The target is acylphosphatase from a Spirochaetota bacterium.

Target sequence: MPGVRKHLIIRGRVQGVFYRVSFQERAFALDVTGWVKNNYEGSVEAVIEGSEGSIDKLIKWCYHGPRGASVTDVEVKSEEHTGSFNTLSIKHGGW

Starting minibinder sequence: DKEEEYEELIKQFPDFEGAYELKDMIKGFNKKEIEDFKDEIKEMSRFQLLALLAMLVYILKNEDKFSKRVIEIAKILKDFTIKRLEEVDKENQ

In silico complex, binder last:
């Protein structure tokens, strides 16, 4: 079954509230791979691959986030699936 | 020995950026806010607890980079987080 790939930009009060860690935990539970990182301007950015159903579930969670988060917008862009990821990584400041 | 095992496990969570975010959150905590955060720790998953511990250990291994107040709070939260991890692990046996 070919998977899907989505590029996310998540805006709001989403840094400093365990958003990336909670994102990673949920991705593992859904067999979603890719990466998630904090952007310098305050958003959280992610690229994720997985089954359509799992990706939809993760994106729905992104609108709420963990306790303490206040998500104002989730920007979603479809990309060509590559199968290049073997886990969901947290990236740190461009490294 | 349990503490040492957890500290070995957290090496896979190198999150100094998260440690600075945690510092900014806790630096202004009063006594009530510290207790409220302990209640949050009680609700965390094992995954979240290990990530939190990684941030706290980073702060405590780099005391020269953080205020006395942040270090004091980090010590309290580290002890509580380790105890919570031990509880979670006993429940999962």
């Amino acid at each position: 079954m070919p998977g899907v790939r989505k590029h996310l930009i998540i805006r709001g009060r989403v840094q400093g509230v365990f958003y990336r860690v909670s994102f990673q935990e949920r991705a593992f539970a859904l067999d979603v791979t890719g990466w998630v990182k904090n952007n310098y301007e305050g958003s959280v950015e992610a690229v994720i691959e997985g089954s359509e159903g799992s990706i939809d579930k993760l994106i729905k969670w992104c609108y709420h986030g963990p306790r303490g988060a206040s998500v104002t917008d989730v920007e979603v862009k479809s990309e060509e699936h590559t199968g290049s990821f073997n886990t969901l990584s947290i990236k740190h400041g461009g490294w | 020995d349990k503490e040492e095992e957890y500290e070995e496990l957290i090496k896979q969570f190198p999150d100094f950026e998260g440690a600075y975010e945690l510092k900014d959150m806790i630096k202004g905590f009063n006594k009530k806010e510290i207790e409220d955060f302990k209640d949050e720790i009680k609700e965390m998953s094992r995954f979240q607890l290990l990530a939190l511990l990684a941030m706290l250990v980073y702060i405590l291994k780099n005391e020269d980079k953080f205020s006395k107040r942040v270090i004091e709070i980090a010590k309290i939260l580290k002890d509580f987080t380790i105890k919570r991890l031990e509880e979670v692990d006993k429940e999962n046996q």

Every structure and effect described here is a computed prediction, and none rests on a binding measurement.

## Ala51 to Leu

The first mutant changes the binder's Ala51 to Leu. This alanine, in the fourth helix, rests against the target's Val21. The change is predicted to be harmful, and the starting design remains the running best. The mutant cannot be placed reliably on the target, probably because the helix sits too close to Val21 to admit a larger side chain.

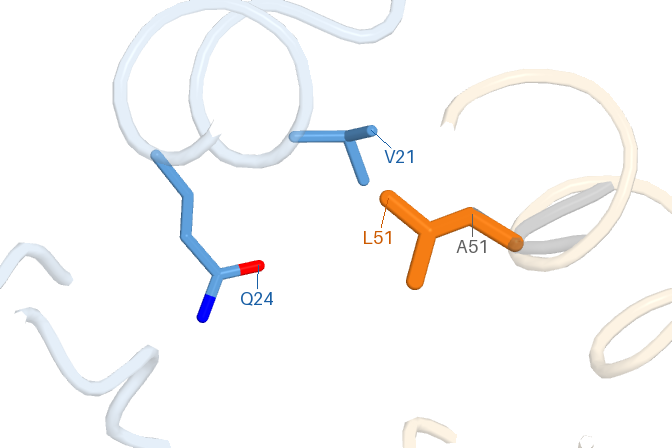
Ala51 to Leu, overlaid on the starting pose near target Val21 and Gln24, with the old side chain gray, the new one orange and target residues blue. These views use one predicted model apiece and draw its polar contacts as dashes; the text goes by what most predictions agree on, which may be fewer bonds.

## Phe16 to Val, Glu40 to Val, Ser45 to Leu

In the binder, Phe16 has no regular contact with the target, Glu40 lies along target Arg67 and forms a salt bridge with it, and Ser45 hydrogen-bonds to target Glu25. Changing them to Val, Val and Leu leaves the mutant behind in the prediction, with an uncertain binding mode. Two charged target residues now lack their polar partners, and losing Phe16 could disturb the binder's fold, but these causes cannot be separated.

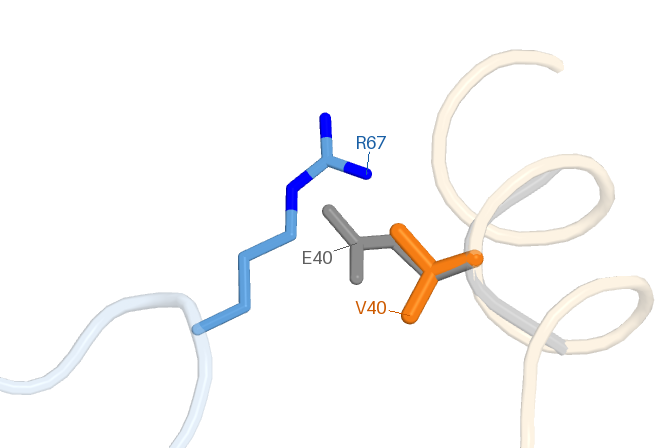
Glu40 to Val, overlaid on the starting pose beside target Arg67.

## Phe37 to Leu

Binder Phe37, in the third helix, makes no lasting contact with the target. Changing it to Leu is predicted to be harmless, though it brings no gain and is not kept. The leucine also stays off the target, while binder Met25 comes to lie against target Phe18. A smaller hydrophobic side chain seems to serve equally well here.

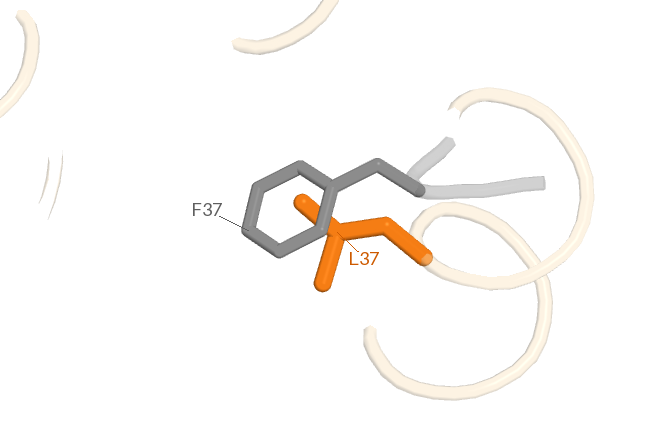
Phe37 to Leu, with no target residue near enough to show.

## Asp15 to Asn, Ala51 to Leu, Leu52 to Tyr

The binder's loop residue Asp15 forms a salt bridge with target Arg20 and both touches and hydrogen-bonds to target His92. Binder Ala51 and Leu52 meet target Val21 and Phe18, respectively. The three changes together are predicted to be harmful. No dependable arrangement of the complex emerges. Leu51 was enough to cause this alone, so the mutant says little about removing the charge at 15 or adding a ring at 52.

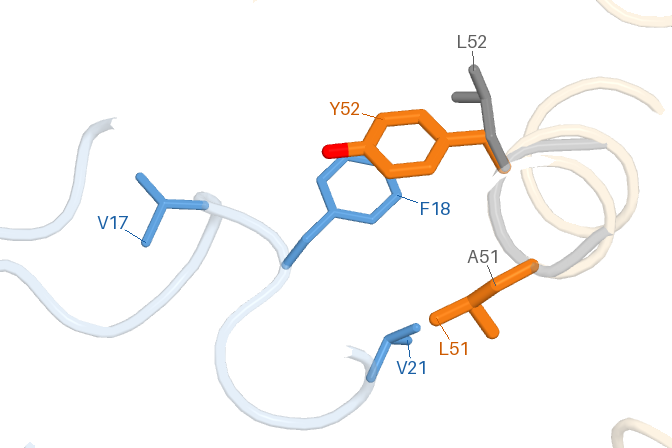
Ala51 to Leu and Leu52 to Tyr, overlaid on the starting pose near target Val17, Phe18 and Val21.

## Leu52 to Phe

Binder Leu52, which presses against the ring of target Phe18, becomes Phe. This mutant comes out behind, and its position on the target is uncertain. Two aromatic rings can pair well when they have room, but the space beside Phe18 is probably too tight for a rigid ring projecting from this position.

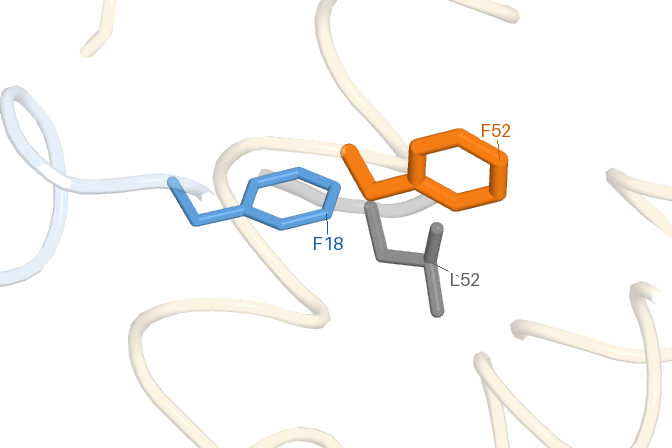
Leu52 to Phe beside target Phe18.

## Glu40 to Asp

Changing binder Glu40 to Asp shortens the side chain that lies against target Arg67 and pairs with its charge. The prediction is essentially unchanged, and the starting design stays in place. Asp40 only grazes Arg67, so the full glutamate contact appears dispensable in this design.

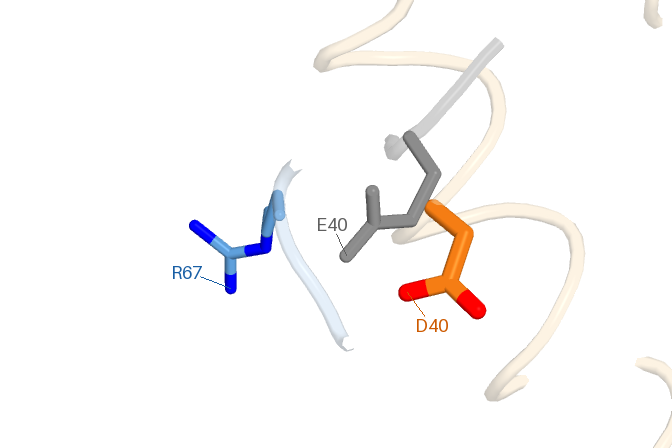
Glu40 to Asp beside target Arg67.

## Leu52 to Val

Here binder Leu52, in contact with target Phe18, becomes Val. The mutant comes out ahead in the prediction and becomes the running best. Val52 keeps the contact and binder Met25 joins it against Phe18, although the hydrogen bond from binder Asp15 to target His92 is lost. Given the result with Phe at 52, a compact side chain likely lets the target's ring settle better among its binder neighbors.

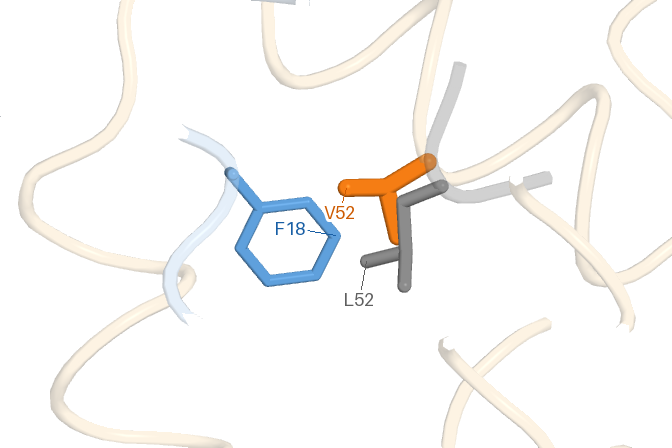
Leu52 to Val beside target Phe18.

## Pro14 to Val, Met25 to Arg, Met55 to Tyr

Binder Pro14 sits in a loop without a stable target contact, Met25 lies against target Gly16 and Phe18, and Met55 also meets Phe18. Changing them to Val, Arg and Tyr is predicted to be helpful, and all three are carried forward. Val14 brushes target His92, Arg25 touches Gly16 and Phe18 only lightly, and Tyr55 sits firmly against Phe18. Ring-to-ring contact at 55 is a plausible benefit, but no single change can be credited.

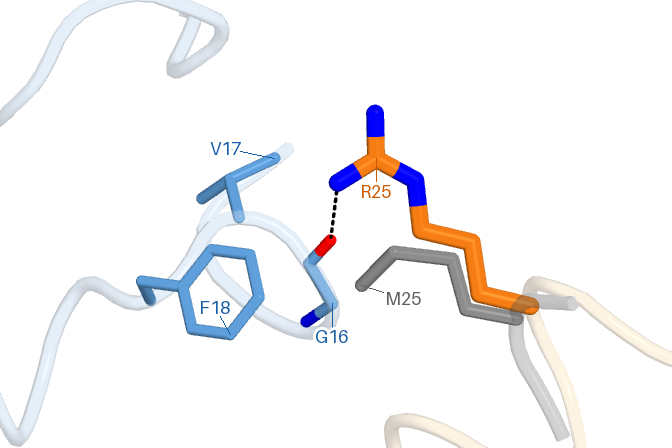
Met25 to Arg near target Gly16, Val17 and Phe18.

## Tyr20 to Glu

Binder Tyr20, in the second helix, has no consistent partner on the target. With Glu in its place, the mutant comes out level with the running best and is set aside. Glu20 finds no partner either, which probably explains why exchanging a ring for a charge matters so little.

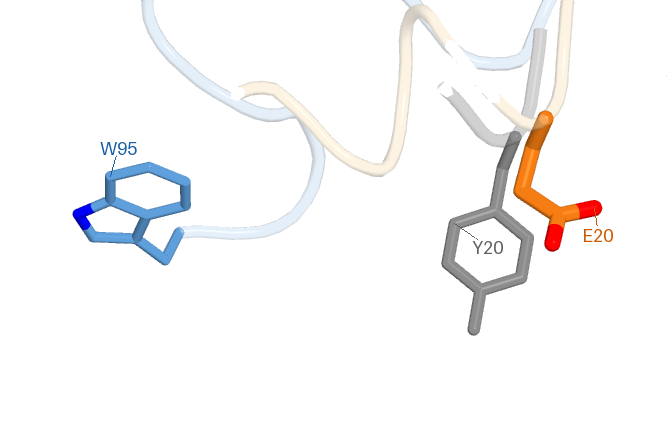
Tyr20 to Glu near target Trp95.

## Ala51 to Leu with Val52 and Tyr55

Binder Ala51 still rests on target Val21, now in a design with Val52 and Tyr55 nearby. Changing it to Leu puts the mutant far behind in the prediction. Once again the complex has no well-defined arrangement. The smaller neighbor at 52 apparently frees no room opposite Val21.

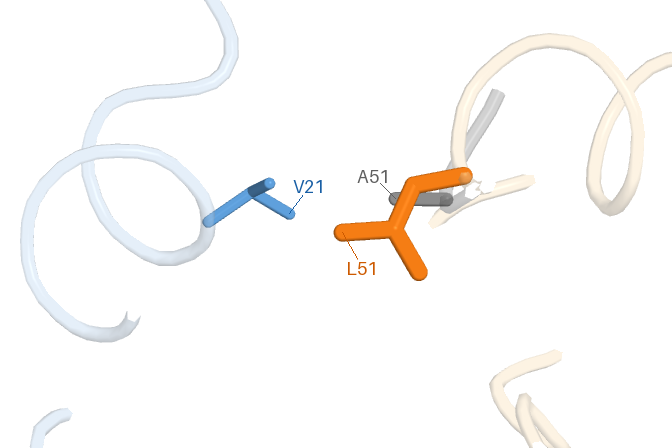
Ala51 to Leu beside target Val21.

## Tyr55 to His

The binder's Tyr55, which lies against target Phe18, becomes His. The change is predicted to be harmful, so tyrosine stays. His55 makes only slight contact with Phe18. Its ring is smaller and more polar, and both Met and Tyr made fuller contact, which suggests that this position needs reach and hydrophobic surface.

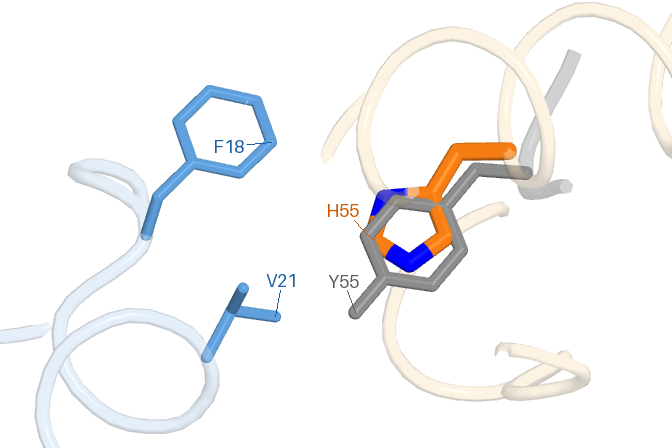
Tyr55 to His near target Phe18 and Val21.

## Glu63 to Arg

Binder Glu63 is a loop residue that does not engage the target. Reversing its charge with Arg is predicted to be harmless, and the running best is unchanged. Arg63 is similarly unengaged, so its charge likely has little bearing on the interface. Elsewhere, a backbone hydrogen bond appears between binder Val14 and target His92 without any overall gain.

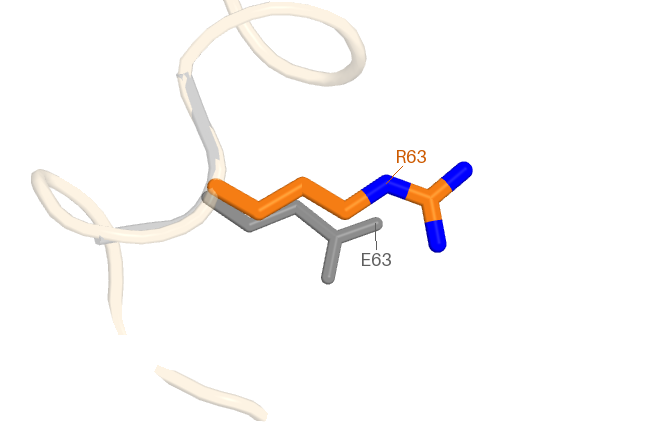
Glu63 to Arg, with no target residue within drawing range.

## Tyr20 to Phe, Arg25 to Tyr, Phe37 to Met

In the running best, binder Tyr20 has no regular target contact, Arg25 skims target Gly16 and Phe18, and Phe37 now lies against Phe18. The mutant with Phe, Tyr and Met at these positions comes out far behind. Phe20 stays off the target, Met37 retains the Phe18 contact, and Tyr25 lightly touches target Arg13, Gly16 and Val17. A rigid ring at 25 may fit this loop less well than flexible Met or Arg, but that change is not isolated, and the contacts do not explain so large a loss.

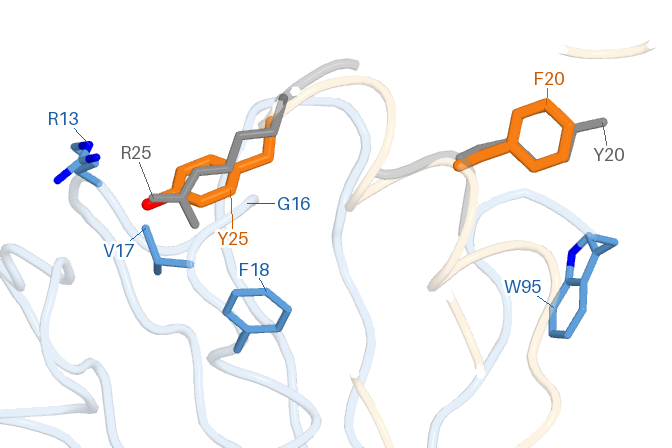
Arg25 to Tyr and Tyr20 to Phe near target Arg13, Gly16, Val17, Phe18 and Trp95.

## Phe37 to Leu, Gln48 to Val

Binder Phe37 contacts target Phe18, and binder Gln48, in the fourth helix, hydrogen-bonds to target Ser22. Changing them to Leu and Val is predicted to be helpful, making this the new running best. Leu37 just reaches Phe18, and Val48 gives up the hydrogen bond for light contact with target Val21, Ser22 and Glu25.

The new contacts of note arise elsewhere: binder Leu22 settles against Phe18, and binder Glu43 lies along target Arg67 in a salt bridge. The smaller side chains may allow the surfaces to fit more closely. Leu37 alone was neutral, but in a different design, so Val48 cannot take sole credit.

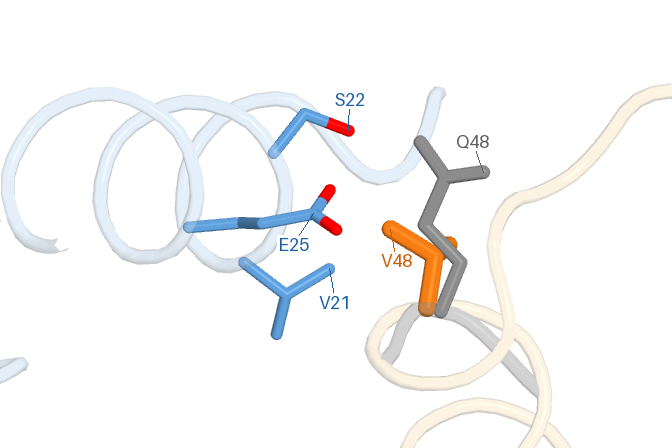
Gln48 to Val near target Val21, Ser22 and Glu25.

## Ser45 to Arg, Phe47 to Trp

Binder Ser45 hydrogen-bonds to target Glu25, while binder Phe47 spreads across Val21, Gln24, Glu25 and Phe28 on the target's helix. With Arg and Trp in their places, the prediction is about the same, and neither is kept.

Arg45 rests against Glu25 and forms a salt bridge, but also approaches the positive charge of target Arg26. Trp47 hydrogen-bonds to Gln24 and still covers Gln24, Glu25 and Phe28. It loses Val21, which binder Val48 now contacts more fully, along with Ser22. The gains and costs may simply cancel.

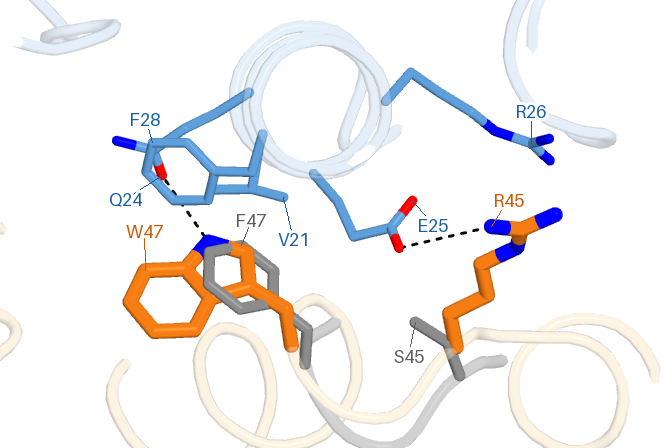
Phe47 to Trp and Ser45 to Arg near target Val21, Gln24, Glu25, Arg26 and Phe28.

## Gly18 to Ala

Binder Gly18, in the second helix, makes glancing contact with target Arg20. The Ala mutant comes out ahead and takes over as the running best. Its contact with Arg20 is still slight, and binder Glu17 loses a hydrogen bond to the backbone of target Gly93, so the contacts do not account for the gain. Alanine favors helices more than glycine does and may steady the segment that presents binder Glu17 and Glu21 to Arg20.

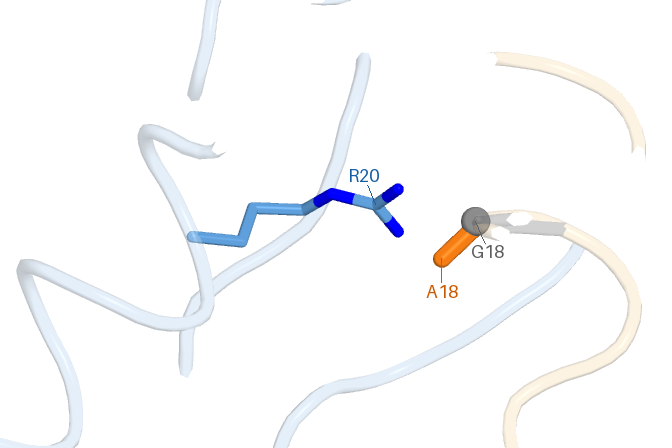
Gly18 to Ala beside target Arg20.

## Glu91 to Ala

Binder Glu91, in the fifth helix, has no steady contact with the target. Changing it to Ala is predicted to be harmless, and the running best stands. Ala91 also stays clear. The hydrogen bond from binder Glu17 to the backbone of target Gly93 returns without benefit, suggesting that it contributes little.

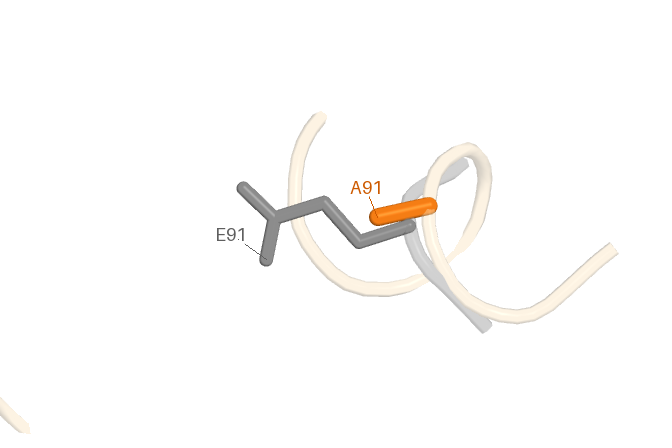
Glu91 to Ala, with no target residue close enough to appear.

## Glu40 to Asp with Glu43 engaged

Binder Glu40 lies along target Arg67, which now has a salt bridge with binder Glu43. Shortening Glu40 to Asp is predicted to be harmful, and the change is dropped. Asp40 forms its own salt bridge with Arg67, but the Glu43 bridge and a backbone hydrogen bond from binder Asp39 to Arg67 both disappear. The shorter acid may draw the arginine away from those partners. That would fit its neutral effect in the starting design, which had neither contact to lose.

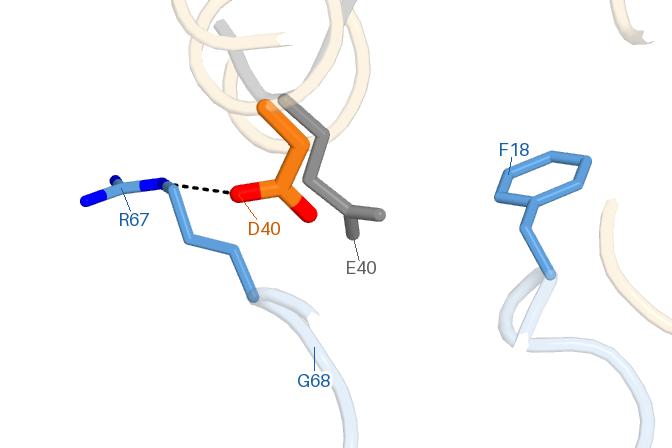
Glu40 to Asp near target Phe18, Arg67 and Gly68.

## What the predictions favor

The best design overall is the Gly18 to Ala mutant, which also carries Pro14 to Val, Met25 to Arg, Phe37 to Leu, Gln48 to Val, Leu52 to Val and Met55 to Tyr. It comes out far ahead of the start in the prediction, with a confidently modelled interface.

Final sequence: DKEEEYEELIKQFVDFEAAYELKDRIKGFNKKEIEDLKDEIKEMSRFVLLAVLAYLVYILKNEDKFSKRVIEIAKILKDFTIKRLEEVDKENQ

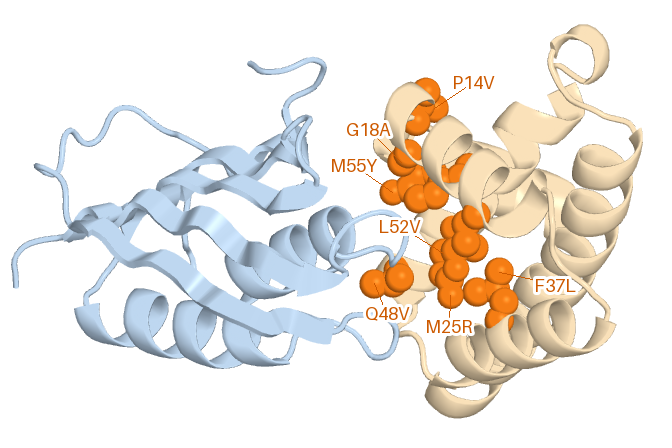
The final complex, with the target pale blue, the binder pale orange and the side chains that differ from the start as orange spheres.

The predictions favor a closely fitted hydrophobic surround for target Phe18, supplied by binder Leu22, Met44, Val52 and Tyr55. Position 52 does best with a compact side chain, while 55 suits a larger hydrophobic one. Against the target's helix, they favor a small residue at binder position 51, opposite Val21. Binder Phe47 covers that helix and Ser45 hydrogen-bonds to its Glu25, and enlarging both together adds nothing.

Acidic binder residues hold the edges. Glu17 and Glu21 pair with target Arg20, with Ala18 favored over glycine in their helix. Binder Asp15 and Glu17 meet target His92, Glu21 hydrogen-bonds to target Asn38, and both Glu21 and Arg25 bond to the backbone of target Gly16. Target Arg67 is best served by binder Glu40 and Glu43 together with the backbone of Asp39.

The changes to avoid in the binder are Leu at 51, Phe at 52, His at 55, and Asp at 40 once Glu43 engages the target's arginine. The combination of Phe20, Tyr25 and Met37 is also strongly disfavored.